Biochemist: The target is ribosomal-protein-alanine acetyltransferase from Synergistales: MELDLCSSADLEGICSVEEQSSVSPWPREVIGADLSGDSPYLYLCARAGDRILGFGTVLRKGKTSELANLAVLPEFRRRGVGSQLLAGLAEIAESLGSLRMNLYVRESNTGAAKLYRLFGFSVLGRHTGYYADGEDALVMEASLPLRLPDDGDGGYPPPG

The starting minibinder is: MTEEERKIRVEVFFIYRYLAFLIGLLEDILEDNPNDEEAKKLKKKYEEEKKELRKKYHYLFDGQ

Predicted starting complex, target first:
């Protein structure tokens, strides 16, 4: 399995992973615009040969980068693909000048929050009523470089 | 989903992400200039606009 930056050639593979991993996938037009080269969104792909197994996306906002998406094919979850993508995105964000990475997660999603804490994320704040059903979002943040968990709890829940 | 609804989803995604980017720039400004009241006001405005978009078009973000 290799990690490298995605390019426009990866559009079909990224869309396929997104469709298989999300009930509300990002539109193809949005992903295509991101991959065209003048976007603040950076995409990292995990691949085996020609097959994209997963991808992750950060929005680089200067000193802070936001983990905006993290998606892994269902059959490749719990095999470290998500953790390698997160670590790779964090390393790239740090090399480009970010000091920290943040994300949003539902307050009720205690499992995702617990997993992100293993990587050094902690709750920075809360946005009251952020979700359409009235649920609050937790804002979680980690300093870069990320703390990585020992030996291999794989896959992460997607942010959001 | 109709073609018109799909176009709206695309536009909403671009607007939402632009707001996220602007909020990030304002956060950087406020880190260096914590007493910039105009930056605080704009950040609050954009955060509220982003929240309203997510609420109005919740089906774009459910399951994310």
């Amino acid at each position: 399995m290799e990690l490298d930056l995605c390019s426009s050639a990866d559009l079909e593979g990224i869309c396929s992973v997104e469709e298989q991993s999300s009930v509300s996938p990002w539109p193809r037009e949005v992903i295509g615009a991101d991959l065209s080269g003048d976007s603040p969104y950076l995409y990292l792909c995990a691949r085996a040969g020609d097959r994209i197994l997963g991808f992750g996306t950060v929005l680089r906002k200067g000193k802070t980068s936001e983990l905006a998406n993290l998606a892994v094919l269902p059959e490749f979850r719990r095999r470290g693909v998500g953790s390698q993508l997160l670590a790779g995105l964090a390393e790239i964000a740090e090399s480009l000048g970010s000091l920290r990475m943040n994300l949003y997660v539902r307050e009720s999603n205690t499992g995702a929050a617990k997993l992100y804490r293993l990587f050094g994320f902690s709750v920075l704040g809360r946005h009251t009523g952020y979700y359409a059903d009235g649920e609050d979002a937790l804002v979680m943040e980690a300093s870069l470089p990320l703390r990585l968990p020992d030996d291999g709890d794989g896959g992460y829940p997607p942010p959001g | 989903m109709t073609e018109e609804e799909r176009k709206i989803r695309v536009e909403v995604f671009f607007i939402y992400r632009y707001l996220a980017f602007l909020i990030g720039l304002l956060e950087d400004i406020l880190e260096d200039n914590p007493n910039d009241e105009e930056a605080k006001k704009l950040k609050k405005k954009y955060e509220e606009e982003k929240k309203e978009l997510r609420k109005k078009y919740h089906y774009l973000f459910d399951g994310q």

Structural biologist: All structures and binding outcomes here are computational estimates, and none has been measured.

Biochemist: What does Y59F do?

Structural biologist: Binder Tyr59 has no steady contact with the target. The calculation rates this candidate about level with the starting design, which remains the parent. Phe59 makes no lasting contact either, so the hydroxyl seems unimportant.

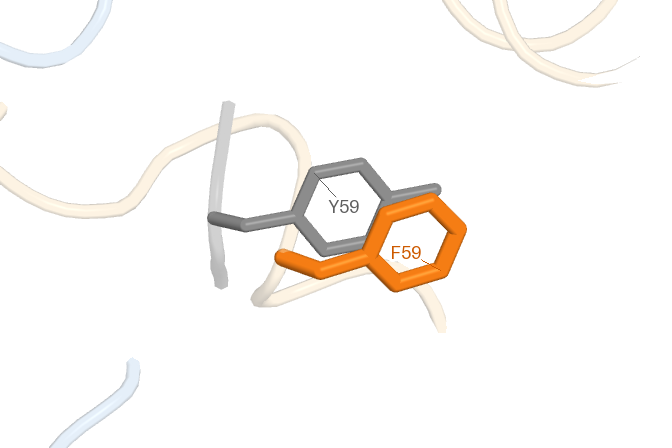
Y59F, with the old side chain gray and the new orange; target residues, blue in close-ups, are too distant to appear. Only one of the repeated predictions is pictured each time, with dashes for its possible hydrogen bonds; the text follows the consensus of the predictions, so the two can differ.

Biochemist: And Y16V?

Structural biologist: Binder Tyr16 hydrogen-bonds to target Tyr130. The substitution is favored by the calculation and carried forward. Val16 has no steady target contact, so the contacts do not explain the gain.

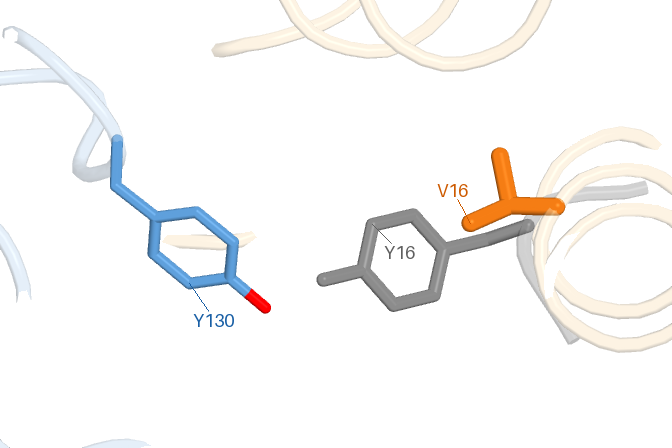
Y16V beside target Tyr130.

Biochemist: How does R17L fare?

Structural biologist: Binder Arg17 lies against target Val30 and Tyr41, hydrogen-bonds to that tyrosine and forms a salt bridge with target Asp34. This candidate is a far poorer predicted binder, so arginine stays. No reliable bound arrangement emerges, perhaps because leucine cannot supply those polar interactions.

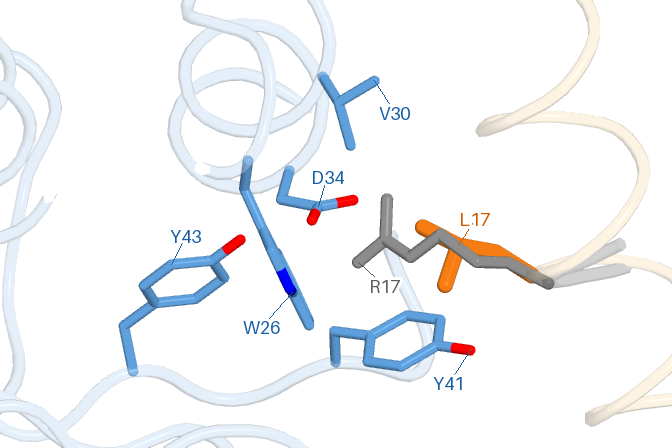
R17L among target Trp26, Val30, Asp34, Tyr41 and Tyr43.

Biochemist: What about F21Y?

Structural biologist: Binder Phe21 rests on target Pro40 and Leu59. The calculation favors tyrosine, giving a new parent. Tyr21 keeps both contacts, and binder Asp28 gains a salt bridge to target Lys63. Hydrogen bonds disappear between binder Arg17 and target Tyr41, and between binder Asp62 and the backbone of target Ala132. The benefit may be indirect.

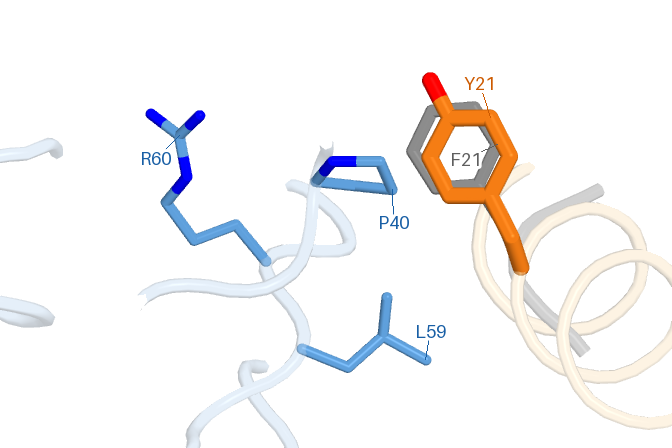
F21Y with target Pro40, Leu59 and Arg60.

Biochemist: What happens with F13M?

Structural biologist: Binder Phe13 sits against target Trp26, Pro27 and Val30. Methionine makes a better predicted binder and is kept. It touches the same residues, and its flexible chain may fit this nonpolar patch more comfortably than a rigid ring.

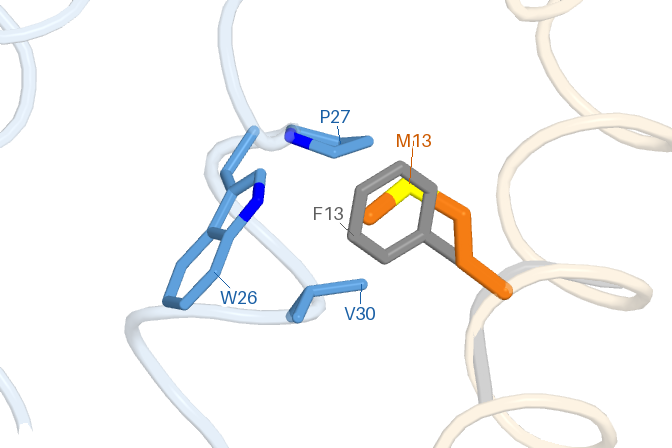
F13M against target Trp26, Pro27 and Val30.

Biochemist: And Y21K?

Structural biologist: Binder Tyr21 covers target Pro40 and Leu59. Lysine is strongly disfavored by the calculation, and the parent stands. Lys21 instead pairs with target Asp38, while binder Asp28 loses its contacts with target Gly62 and the Lys63 backbone. New salt bridges apparently cannot replace the ring's packing.

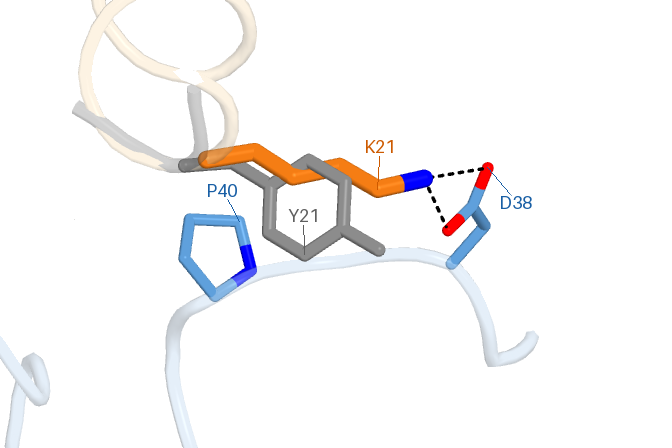
Y21K near target Asp38 and Pro40, with the old binder overlaid on the new pose.

Biochemist: What does G24L do?

Structural biologist: Binder Gly24 only grazes target Lys61. The result is a much poorer predicted binder, so glycine remains. Leu24 reaches target Pro40 and the binder shifts, separating its Tyr21 from target Leu59 and its Asp28 from target Gly62 and the Lys63 backbone. There is probably little room for bulk here.

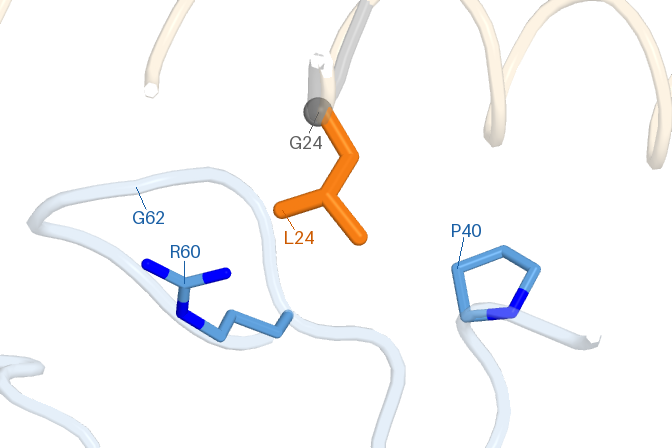
G24L with target Pro40, Arg60 and Gly62, the old binder overlaid on the new pose.

Biochemist: How about E31G?

Structural biologist: Binder Glu31 leans on target Lys63 and forms a salt bridge with target Arg100. The calculation disfavors this substitution, and it is dropped. Gly31 holds neither contact, and binder Asp28 loses its salt bridge to target Lys63. An acid likely suits this basic patch, and glycine may also loosen the helix.

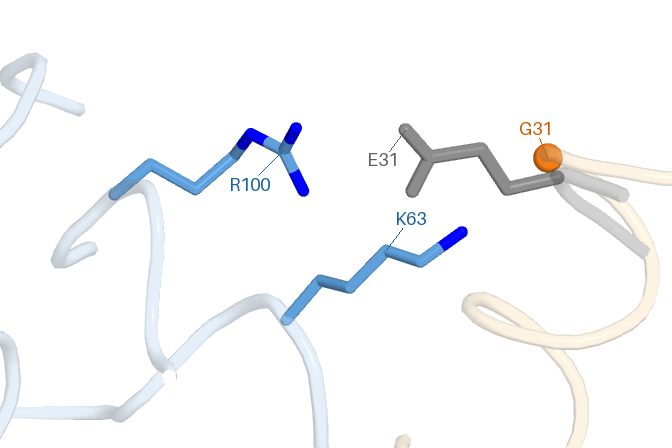
E31G beside target Lys63 and Arg100.

Biochemist: What comes of Y21N?

Structural biologist: The parent's Tyr21 contacts target Pro40 and Leu59. Asparagine gives a far poorer predicted binder and is set aside. Asn21 keeps only Pro40, while target Lys63 loses its salt bridge to binder Asp28 and its packing with binder Glu31. As with lysine, the missing aromatic surface is the likely cause.

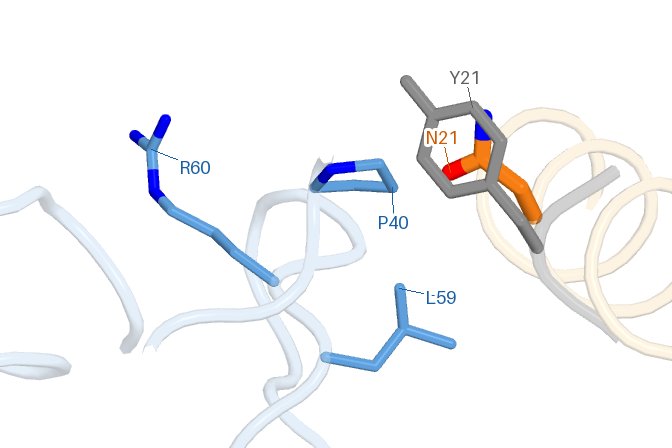
Y21N with target Pro40, Leu59 and Arg60.

Biochemist: And G24E?

Structural biologist: Binder Gly24 lies just within reach of target Lys61. Glutamate is heavily disfavored by the calculation, leaving the parent unchanged. It merely brushes target Leu59, and the salt bridge from binder Asp28 to target Lys63 goes. Both a nonpolar and a charged replacement fare badly, suggesting that size is the problem.

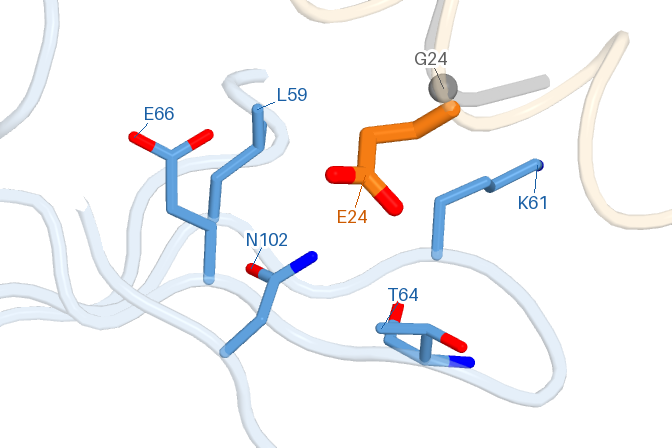
G24E among target Leu59, Lys61, Thr64, Glu66 and Asn102.

Biochemist: How does L25E fare?

Structural biologist: Binder Leu25 makes glancing contact with target Lys61. This candidate is a poorer predicted binder, so leucine stays. Glu25 also just skims that lysine, forming no salt bridge, and binder Asp28 loses its bridge to target Lys63. Simply placing an acid near a lysine seems insufficient.

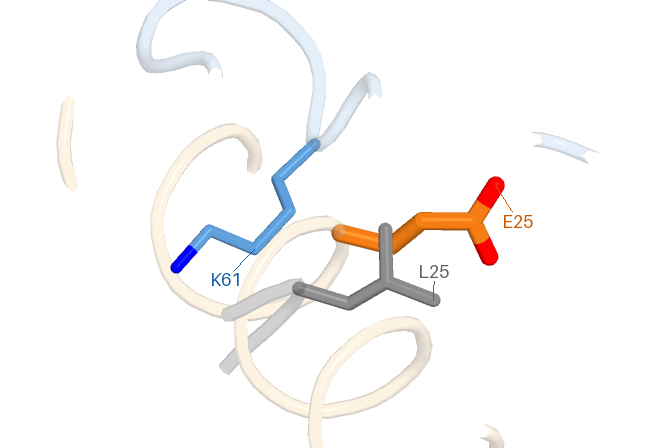
L25E beside target Lys61.

Biochemist: What about H58M?

Structural biologist: His58, on the binder's second helix, rests against target Ala132. The calculation has no real preference, and histidine remains. Met58 makes the same contact, which apparently does not require a ring.

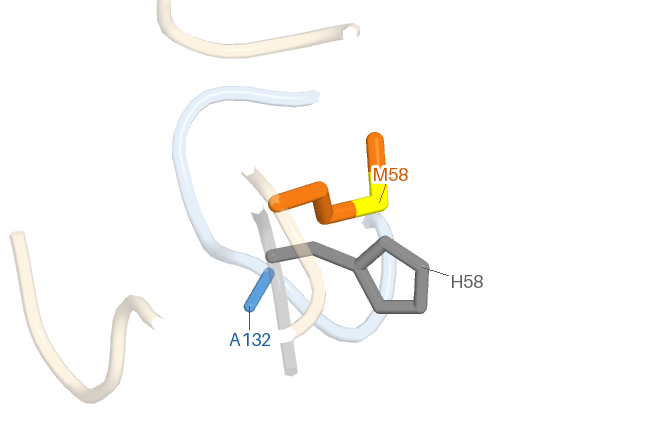
H58M beside target Ala132.

Biochemist: What happens with R17Y?

Structural biologist: Binder Arg17 touches target Val30 and Tyr41 and pairs with target Asp34. The calculation strongly disfavors tyrosine, so the parent stands. The candidate cannot be placed reliably on the target, suggesting that a large neutral ring is no substitute for the positive charge.

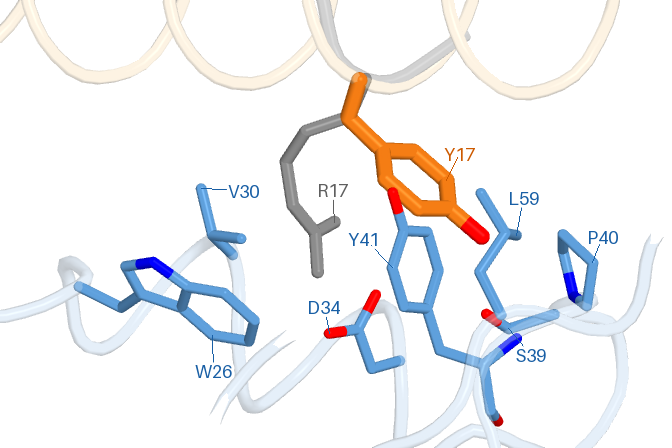
R17Y overlaid on the parent's pose, near target residues including Val30, Asp34 and Tyr41.

Biochemist: And A20H?

Structural biologist: Binder Ala20 scarcely reaches target Leu59 and Lys61. Histidine yields a better predicted binder, which becomes the parent. His20 hydrogen-bonds to target Glu66 and nestles against it and target Tyr104. Binder Gln64 now meets target Ser24, though binder Asp28 loses some packing with target Lys63. Histidine probably fills unused space while offering a polar partner.

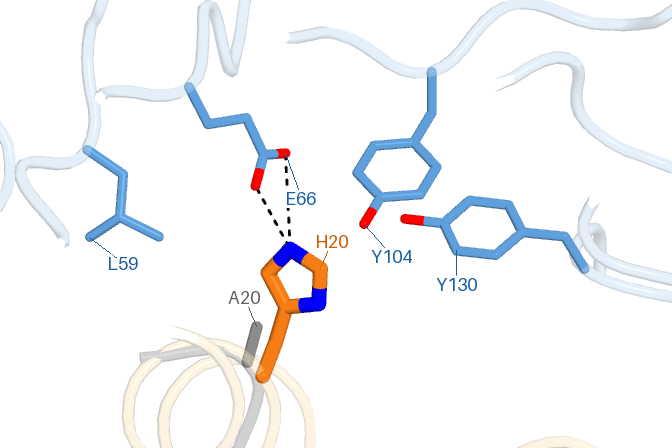
A20H among target Leu59, Glu66, Tyr104 and Tyr130.

Biochemist: What does R17L do in this parent?

Structural biologist: Binder Arg17 still lies along target Val30 and Tyr41 and bridges to target Asp34. Leucine is again strongly disfavored by the calculation and is not kept. With no dependable bound arrangement, it appears that the intervening gains cannot offset losing the salt bridge.

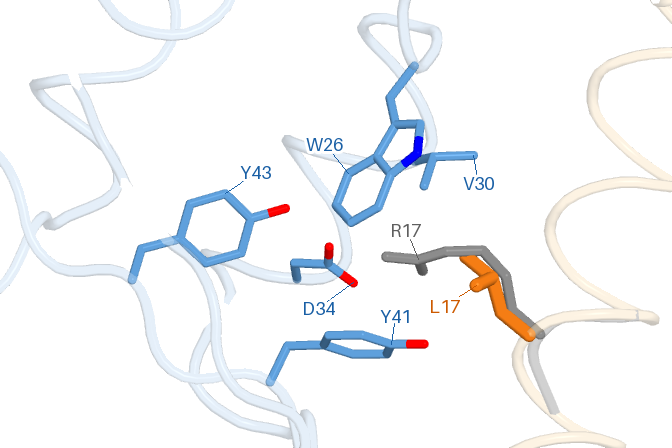
R17L overlaid on the parent's pose, with target Trp26, Val30, Asp34, Tyr41 and Tyr43.

Biochemist: How about Q64E?

Structural biologist: Gln64, at the binder's tail, touches target Ser24. Predicted binding is essentially unchanged, so glutamine stays. Glu64 hydrogen-bonds to that serine, but such a bond at a potentially mobile chain end may add little.

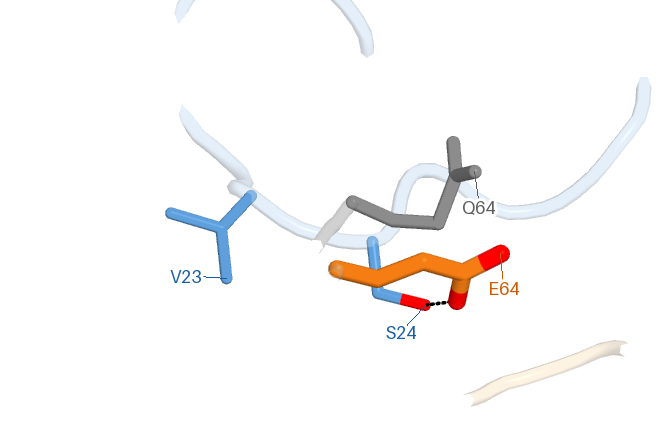
Q64E beside target Val23 and Ser24.

Biochemist: Which design comes out best overall?

Structural biologist: The one carrying Y16V, F21Y, F13M and A20H, a far better predicted binder than the start, with a confidently modelled interface: MTEEERKIRVEVMFIVRYLHYLIGLLEDILEDNPNDEEAKKLKKKYEEEKKELRKKYHYLFDGQ

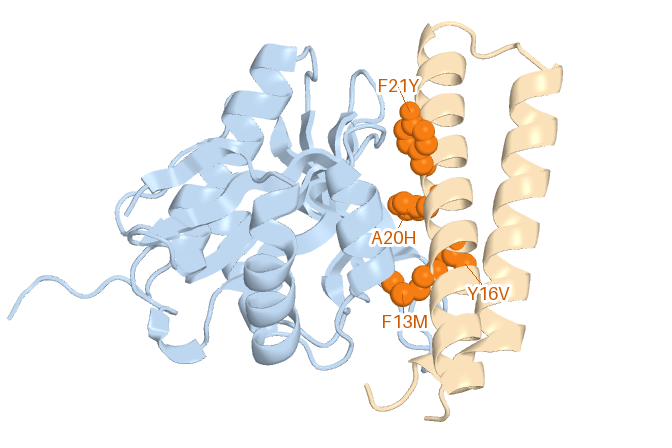
The final complex, with the target pale blue, the binder pale orange and the substituted side chains as orange spheres.

Biochemist: So what does this target want from a binder?

Structural biologist: The predictions favor an interface carried mainly by the binder's first helix. They favor Arg17 against target Asp34, an aromatic ring at binder position 21, preferably tyrosine, across target Pro40 and Leu59, and binder Met13 on target Trp26, Pro27 and Val30. Binder His20 suits target Glu66 and Tyr104, while the binder's acidic Asp28, Glu31 and Asp32 complement the target's Lys63 and Arg100. Valine is preferred to tyrosine at binder position 16, for unclear reasons.

On the binder, the predictions argue against replacing Arg17 with leucine or tyrosine, removing the ring at 21, adding bulk at Gly24, putting glutamate at 25 or stripping Glu31 of its side chain. They are indifferent to the substitutions tried at 58, 59 and 64.